The starting design is a 64-residue, three-helix minibinder modelled against the transcriptional repressor NrdR.

Target sequence: MECPKCHHQNSKVNDSRPADGGAAIRRRRECLNCKHRFSTYERIEQIPLLVIKRDGTREEFSQEKLLRGIVRSAEKRPITMEQMQALAQQVENKIREITDQEIESEQIGEFVIPLLMELDEVAYIRFASVYRQFHSRESFLKELQALQDRLSEKNDKK

Starting design: RENWFLAAFFGDDDDFEERLAALLRAERIAEAGDSEEARRIRRRLDREFEEYLEESEREYEEYF

A model of the two together, with the target as the first chain:
């Protein structure tokens, strides 16, 4: 491992410990030339996933972009950033279970929808309103009526 | 004047349930018969739904 101070190529490992909840190994190193001490992190390499957009173009999958869409849908909802981050991670895990190369953007939404519905039905319908592109007013209002009925049941407990 | 669909789904306020109820009330009136009021509300719902579809497409391109 190249020393960041003198650029010598060889170092010794003085200590190795789990890091990032077991996802990485932190190694404390000492340069064999200048004795400078530094740390390195070892992680499993992740292969980039490609998202096939509606227009046929490809974009690298970004958990951060997915998280921004979830956060926007959950605006002013009682959902924590931790919950939304966990949801985005669960979605990436599901995607990687079915492919290692590419996925359609519409398939990503299908993984988000049920998870978001369990967290908050308002956030769910806001996300779905963008993702599903309801093609008829009738089908959209049918979904909205079902949502109102569920929300009314919650209010009846008051 | 506020688009019923945009106010419910892209609005920046806390009154989602109230806005949803208003939208669904308008739908009930539009579907209840063929009065002048029902026809006027149907035309408004159709027009505002088209505006919502355009905004939804714009938002989709930013998210996905």
């Amino acid at each position: 491992m190249e020393c960041p101070k003198c650029h010598h190529q060889n170092s010794k490992v003085n200590d190795s410990r789990p890091a990032d909840g077991g996802a990485a190994i932190r190694r404390r190193r000492e340069c064999l030339n200048c004795k400078h001490r530094f740390s390195t992190y070892e992680r499993i390499e992740q292969i980039p996933l490609l998202v096939i957009k509606r227009d046929g173009t490809r974009e690298e999958f970004s958990q951060e972009k997915l998280l921004r869409g979830i956060v926007r849908s959950a605006e002013k909802r009682p959902i924590t950033m931790e919950q939304m981050q966990a949801l985005a991670q669960q979605v990436e895990n599901k995607i990687r279970e079915i492919t290692d190369q590419e996925i359609e953007s519409e398939q990503i939404g299908e993984f988000v929808i049920p998870l978001l519905m369990e967290l908050d039905e308002v956030a769910y319908i806001r996300f779905a309103s963008v993702y599903r592109q309801f093609h008829s007013r009738e089908s959209f209002l049918k979904e909205l009526q079902a949502l109102q009925d569920r929300l009314s049941e919650k209010n009846d407990k008051k | 004047r506020e688009n019923w669909f945009l106010a419910a789904f892209f609005g920046d306020d806390d009154d989602f349930e109230e806005r949803l109820a208003a939208l669904l009330r308008a739908e009930r009136i539009a579907e209840a018969g063929d009065s002048e009021e029902a026809r006027r509300i149907r035309r408004r719902l159709d027009r505002e739904f088209e505006e919502y579809l355009e905004e939804s497409e714009r938002e989709y391109e930013e998210y996905f």

Binder helices 1 and 2 set Phe5, Phe9, Phe16, Leu20 and Leu24 against a largely hydrophobic target surface that includes Ile125, Phe140, Leu144 and Leu147. Helix 3 runs from target Arg137 to Tyr131 and Arg54, presenting binder Phe49, Tyr52, Tyr60 and Phe64. Acidic binder residues pair with target Arg54, Arg72, Lys76 and Arg137. All structures and outcomes here come from comparing computationally predicted interfaces, and none is measured. Each mutant is built on and compared with the baseline, the best design up to that point.

## Asp12Gly

Asp12Gly leaves the ranking about where it was. In the binder's first loop, Asp12 makes a salt bridge and a backbone hydrogen bond to target Lys76, but also sits near the like-charged target Glu75. Glycine only grazes both. The lost attraction and the relieved repulsion may cancel, and the change is not kept.

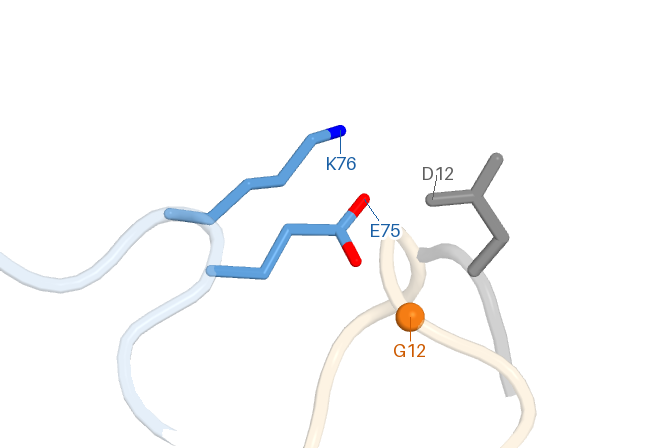
Asp12Gly, with the old side chain in gray, the new residue in orange, and target Glu75 and Lys76 in blue. Only one of the repeated predictions is pictured each time, with dashes for its possible hydrogen bonds; only those that persist from model to model count as bonds in the text.

## Tyr60Asn

The calculation is essentially indifferent to Tyr60Asn. The helix 3 tyrosine lies against target Arg54, Val130 and Tyr131 and hydrogen bonds to Ser105. Asparagine keeps the Arg54 contact and bonds to the Val130 backbone, which may make up for the missing ring. The starting design remains the baseline.

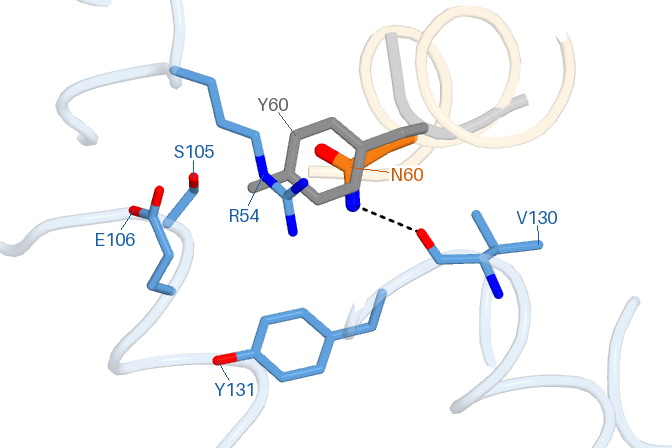
Tyr60Asn beside target Arg54, Ser105, Val130 and Tyr131.

## Asp12Trp + Tyr60Trp + Tyr63Leu

Asp12Trp + Tyr60Trp + Tyr63Leu ranks about level with the baseline and is not kept. Binder Trp60 retains the tyrosine's contacts and also reaches target Glu106. Binder Trp12, however, gives up the salt bridge to target Lys76, and Leu63 loses hold of target Arg72. These effects may offset one another, or each may be small.

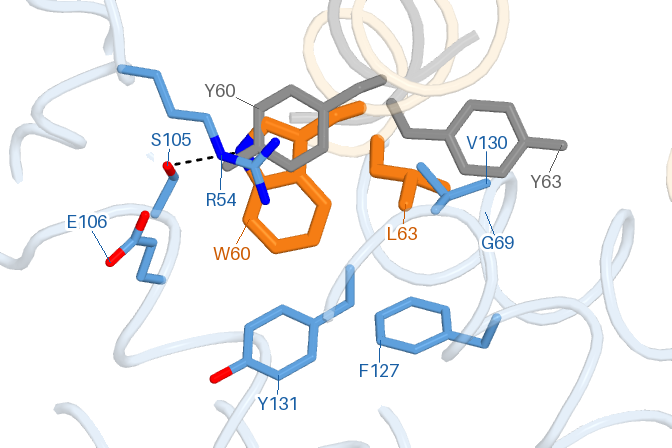
Tyr60Trp + Tyr63Leu among target Arg54, Gly69, Ser105, Glu106, Val130 and Tyr131.

## Phe9Ala

Phe9Ala is favored by the calculation and becomes the baseline. The helix 1 phenylalanine contacts target Ile125, Arg126, Ser129, Phe140 and Leu144, a surface that alanine hardly reaches. Its binder neighbors gain contacts instead: Phe5 with target Leu141, Ala8 with Leu144 and Phe10 with Arg72. One reading is that the bulky ring keeps the rest of the helix from settling against the target.

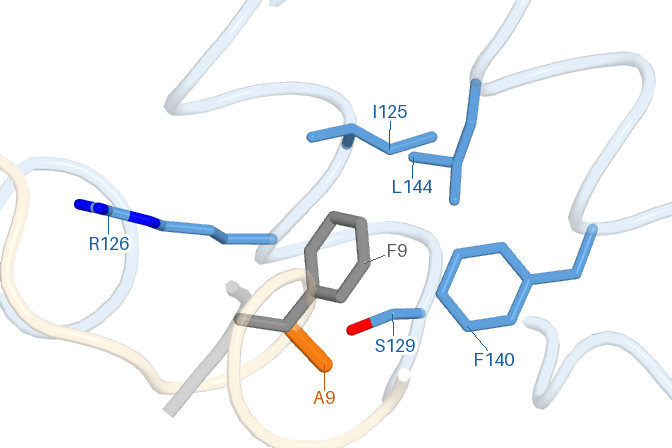
Phe9Ala facing target Ile125, Arg126, Ser129, Phe140 and Leu144.

## Phe16Tyr + Leu24Thr + Ser56Leu

With Phe16Tyr + Leu24Thr + Ser56Leu, the modelled interaction gets much weaker. On helix 2, Tyr16 leaves target Val122 and hydrogen bonds to the Leu144 backbone, while the shorter Thr24 loses leucine's packing against target Leu144, Gln145 and Gln148. On helix 3, Leu56 exchanges a hydrogen bond to target Gln133 for packing. Poorer hydrophobic coverage by helix 2 is a plausible cause, but no single change can be blamed.

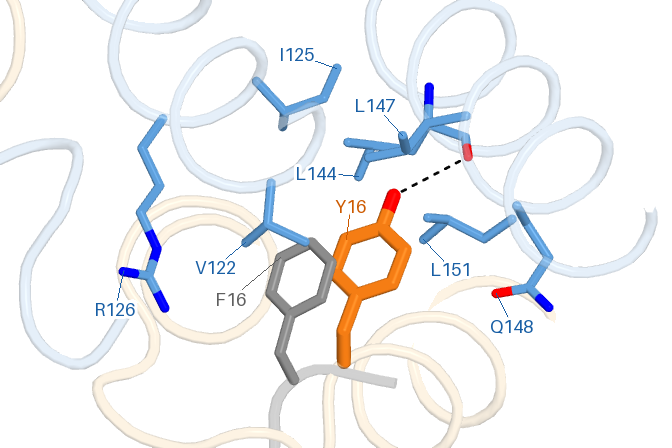
Phe16Tyr near target Val122, Leu144, Leu147 and Leu151.

## Ala21His + Tyr52Glu + Phe64Trp

Ala21His + Tyr52Glu + Phe64Trp is strongly disfavored by the calculation. Binder Tyr52 rests on target Ser129 and Phe140 and hydrogen bonds to the backbone of Ser129 and Phe134, none of which glutamate reproduces. At the binder's C-terminus, Trp64 keeps target Phe127 and gains Leu66 but loses Gly69, Val130 and Tyr131. Binder position 21 stays peripheral. Either aromatic replacement could account for the drop.

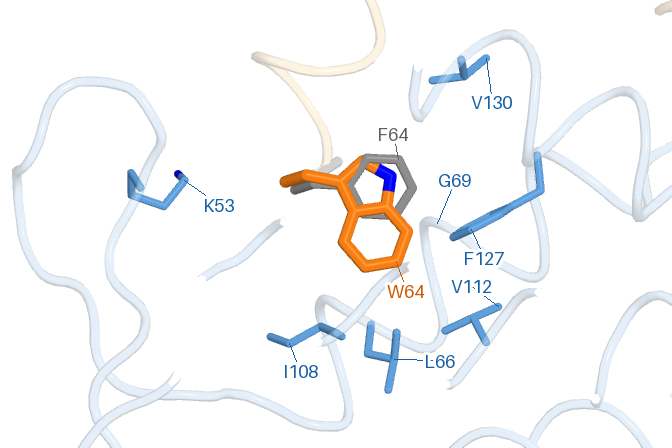
Phe64Trp with target Lys53, Leu66, Gly69, Phe127 and Val130.

## Glu27Arg

Glu27Arg makes no appreciable difference to the modelled interaction. Reversing this helix 2 charge replaces a salt bridge to target Arg137 with one to Glu138, and both side chains lean on target Leu141. With opposite charges side by side, the target seems able to accommodate either. The baseline still carries only Phe9Ala.

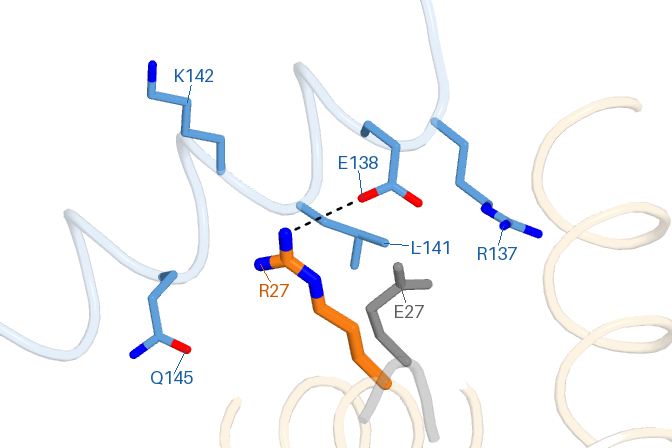
Glu27Arg next to target Arg137, Glu138 and Leu141.

## Phe49Ile

Phe49Ile is predicted to destabilize the complex greatly. The helix 3 phenylalanine spans target His135, Ser136, Arg137 and Phe140, whereas isoleucine reaches only Arg137. Binder Leu53 also loses its contacts with target Gln133. Hydrophobicity alone appears insufficient here, probably because a short, branched side chain cannot lie along the target loop as a flat ring does.

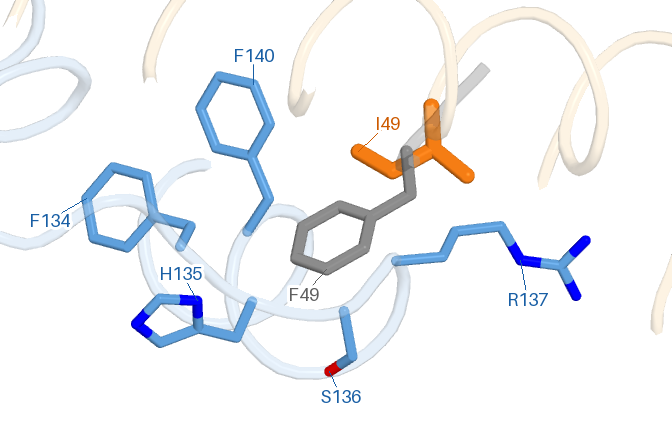
Phe49Ile against target His135, Ser136, Arg137 and Phe140.

## Phe10Ala + Arg19Tyr + Ser56Ala

The mutant Phe10Ala + Arg19Tyr + Ser56Ala ranks far lower than the baseline. Truncating binder Phe10 removes its packing against target Arg72 and Val130, and nearby binder Asp12 loses its salt bridge to target Lys76. Binder Ala56 cannot make serine's hydrogen bond to target Gln133, while position 19 has no lasting contact either way. The missing ring is a reasonable suspect, though it is not tested alone.

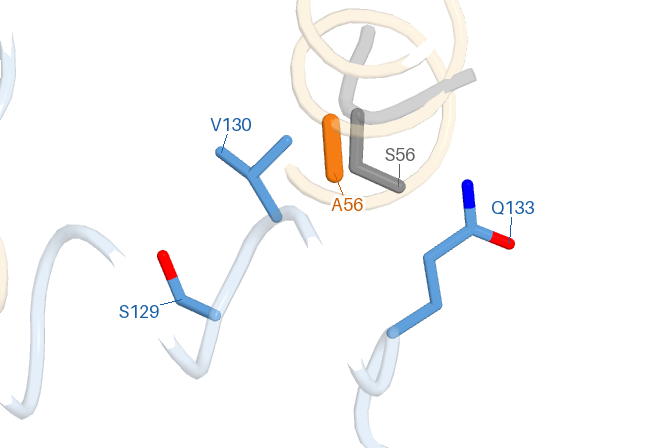
Ser56Ala beside target Ser129, Val130 and Gln133.

## Glu62Tyr

Glu62Tyr is neither favored nor disfavored by the calculation, and is not kept. Near the end of helix 3, both side chains only skim target Lys65. Binder Tyr63 picks up target Phe127 as binder Phe64 loses it, which suggests that the C-terminus redistributes its contacts with little net effect.

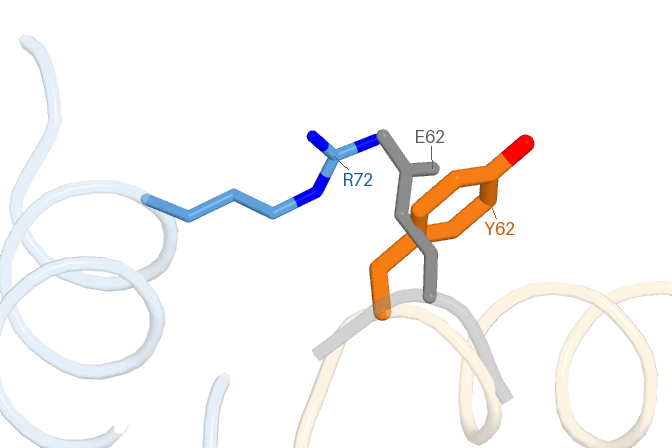
Glu62Tyr near target Arg72.

## Phe16Asn

The modelled interaction becomes far weaker with Phe16Asn. Binder Phe16 bridges target Val122 and Leu147, but asparagine touches only Val122. Binder Leu20 also comes away from target Gln148, and Phe5 from target Leu141. A small polar amide is probably a poor cover for this nonpolar patch, and the ring may also help seat the surrounding helices.

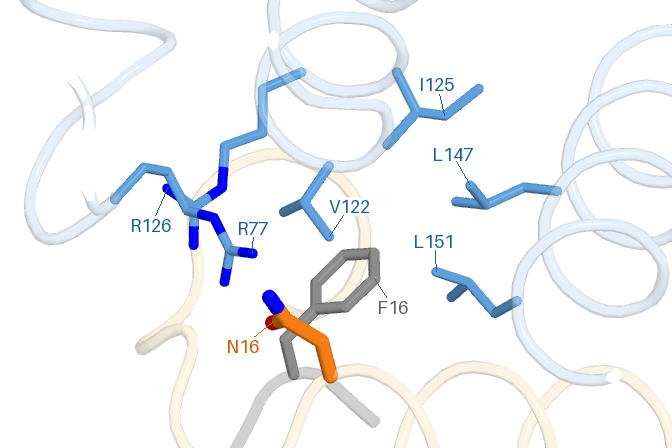
Phe16Asn with target Val122, Ile125, Leu147 and Leu151.

## Phe5Gln + Asp12Tyr + Tyr60Arg

Phe5Gln + Asp12Tyr + Tyr60Arg is disfavored by the calculation. Binder Gln5 loses the ring's contacts with target Arg137, Phe140 and Leu141. Binder Tyr12 lies against target Lys76 without a salt bridge. Binder Arg60 gains a hydrogen bond to target Gln133 but brings positive charge close to target Arg54. Each change has a plausible cost, and their shares cannot be separated.

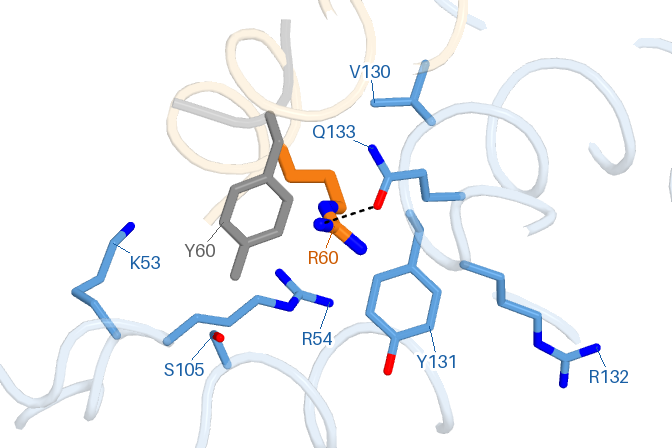
Tyr60Arg among target Arg54, Ser105, Val130, Tyr131 and Gln133.

## Ser56Tyr

Ser56Tyr ranks lower than the baseline. Serine simply hydrogen bonds to target Gln133, while tyrosine presses on target Ser129, Val130 and Gln133 and bonds to the backbone there. Meanwhile, binder Tyr52 loses its hydrogen bond to target Phe134, and binder Leu53 its bond to Gln133. The large ring may win its own contacts by displacing its helix 3 neighbors.

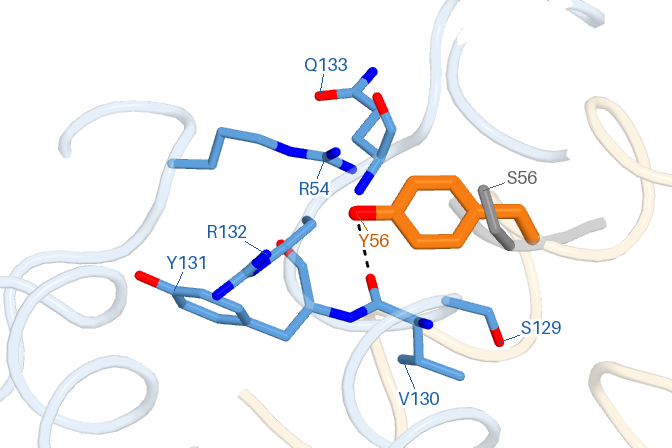
Ser56Tyr against target Ser129, Val130 and Gln133.

## Phe16Met + Arg28His + Phe49Gln

The calculation strongly disfavors Phe16Met + Arg28His + Phe49Gln. It cannot place the binder reliably, so the new contacts cannot be described. In the baseline, binder Arg28 is marginal, while Phe16 covers target Val122 and Leu147 and Phe49 lies along target His135 to Arg137. Removing both rings plausibly loosens separate parts of the interface at once.

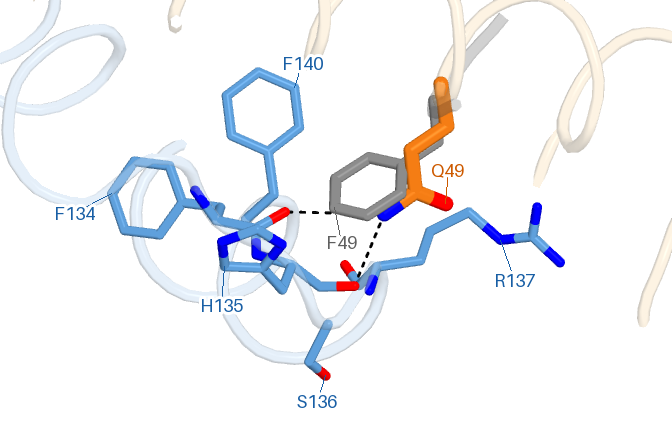
Phe49Gln with target Phe134, His135, Ser136, Arg137 and Phe140.

## Glu27Arg + Phe49His + Ser56Ala

Glu27Arg + Phe49His + Ser56Ala is predicted to stabilize the complex, and all three changes join Phe9Ala in the baseline. Binder His49 loses target Phe140 but keeps a flat ring against His135, Ser136 and Arg137, and adds hydrogen bonds to the backbone of Phe134 and Arg137. Binder Ala56 rests on target Gln133, and Arg27 stays on target Leu141. Binder Tyr52 and Leu53 gain packing against target Phe134 and His135, respectively.

Glu27Arg is neutral alone, so a closer fit of helix 3 to the target loop is the likelier explanation, although neither His49 nor Ala56 is tested separately.

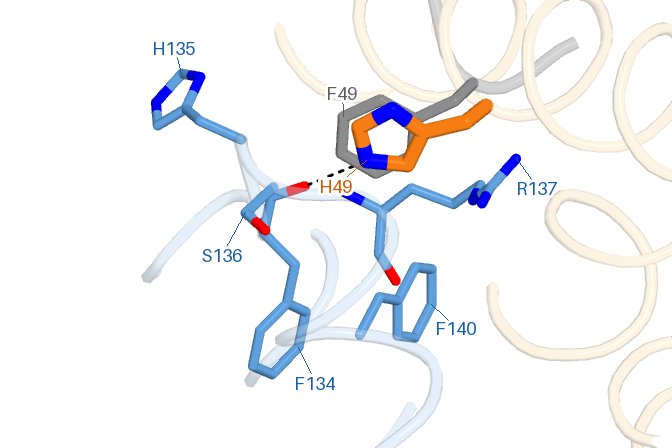
Phe49His alongside target Phe134, His135, Ser136, Arg137 and Phe140.

## Tyr52Ala

Tyr52Ala weakens the modelled interaction. Alanine cannot reach target Ser129, Phe134 or Phe140, so the tyrosine's packing and its hydrogen bonds to the target backbone disappear. Binder His49 also loses its bond to target Arg137, suggesting that Tyr52 both grips the target and steadies a neighbor. The tyrosine stays.

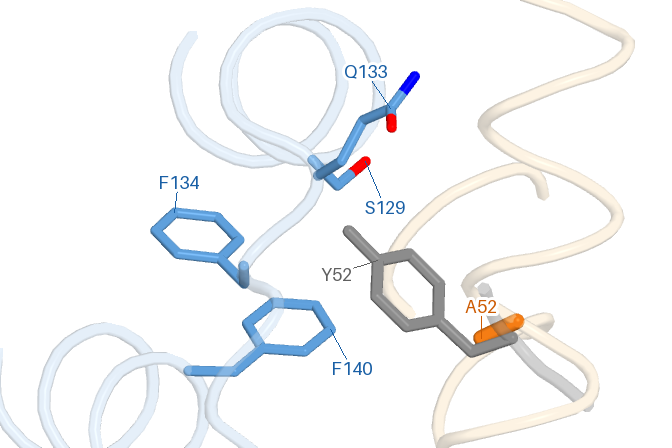
Tyr52Ala facing target Ser129, Gln133, Phe134 and Phe140.

## Ala8Ile

Ala8Ile ranks higher than the baseline and is kept. Both helix 1 residues contact target Leu144, but with isoleucine the binder backbone also hydrogen bonds to target Arg126. The larger aliphatic side chain may fit the leucine more snugly and position the end of the helix for that bond.

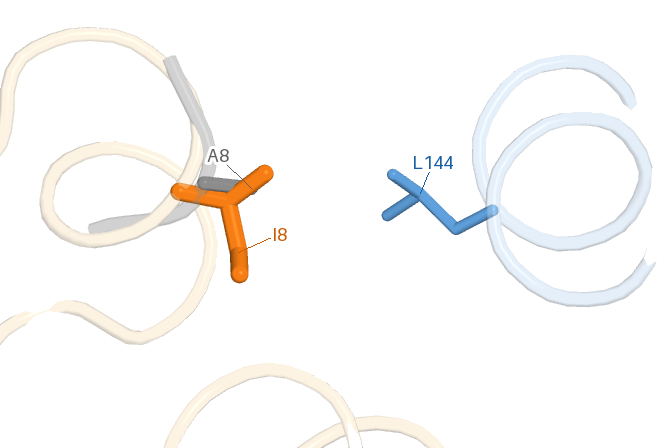
Ala8Ile next to target Leu144.

## The resulting design and what NrdR wants from a binder

The best design overall carries Ala8Ile + Phe9Ala + Glu27Arg + Phe49His + Ser56Ala. It ranks far higher than the starting design, and its interface is predicted with confidence.

Final design: RENWFLAIAFGDDDDFEERLAALLRARRIAEAGDSEEARRIRRRLDREHEEYLEEAEREYEEYF

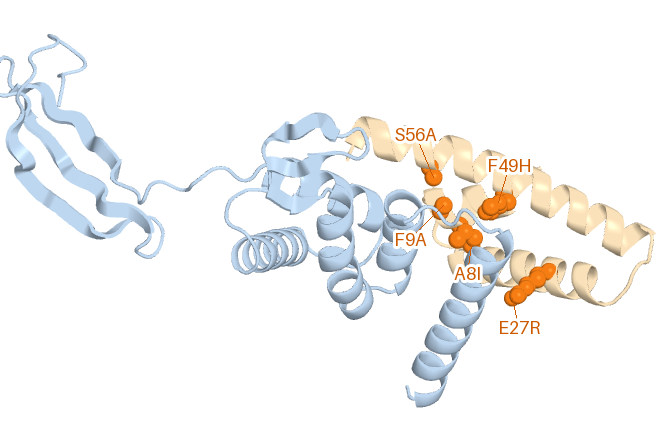
The whole final complex, with the target in pale blue, the binder in pale orange and the side chains that differ from the start as orange spheres.

Against the target's helices, the predictions favor hydrophobic side chains of suitable size. Binder Phe16, on target Val122, Ile125 and Leu147, is the clearest anchor, and helix 1 does best with isoleucine at position 8 and a small alanine at 9. Binder Phe5, Phe10, Leu24 and Phe64 also look worth keeping, though that evidence comes only from combined changes.

Along the target loop from Gln133 to Ser136, the predictions favor rings that can also hydrogen bond to backbone: histidine at binder position 49 and tyrosine at 52, with a small residue at 56. Binder positions 12, 27, 60 and 62 tolerate the single changes tried, including a charge reversal at 27.

The predictions argue against a small polar residue at binder position 16, loss of the ring at 49 or 52, and bulky aromatics at 9 or 56, where a side chain's own contacts appear to come at its neighbors' expense.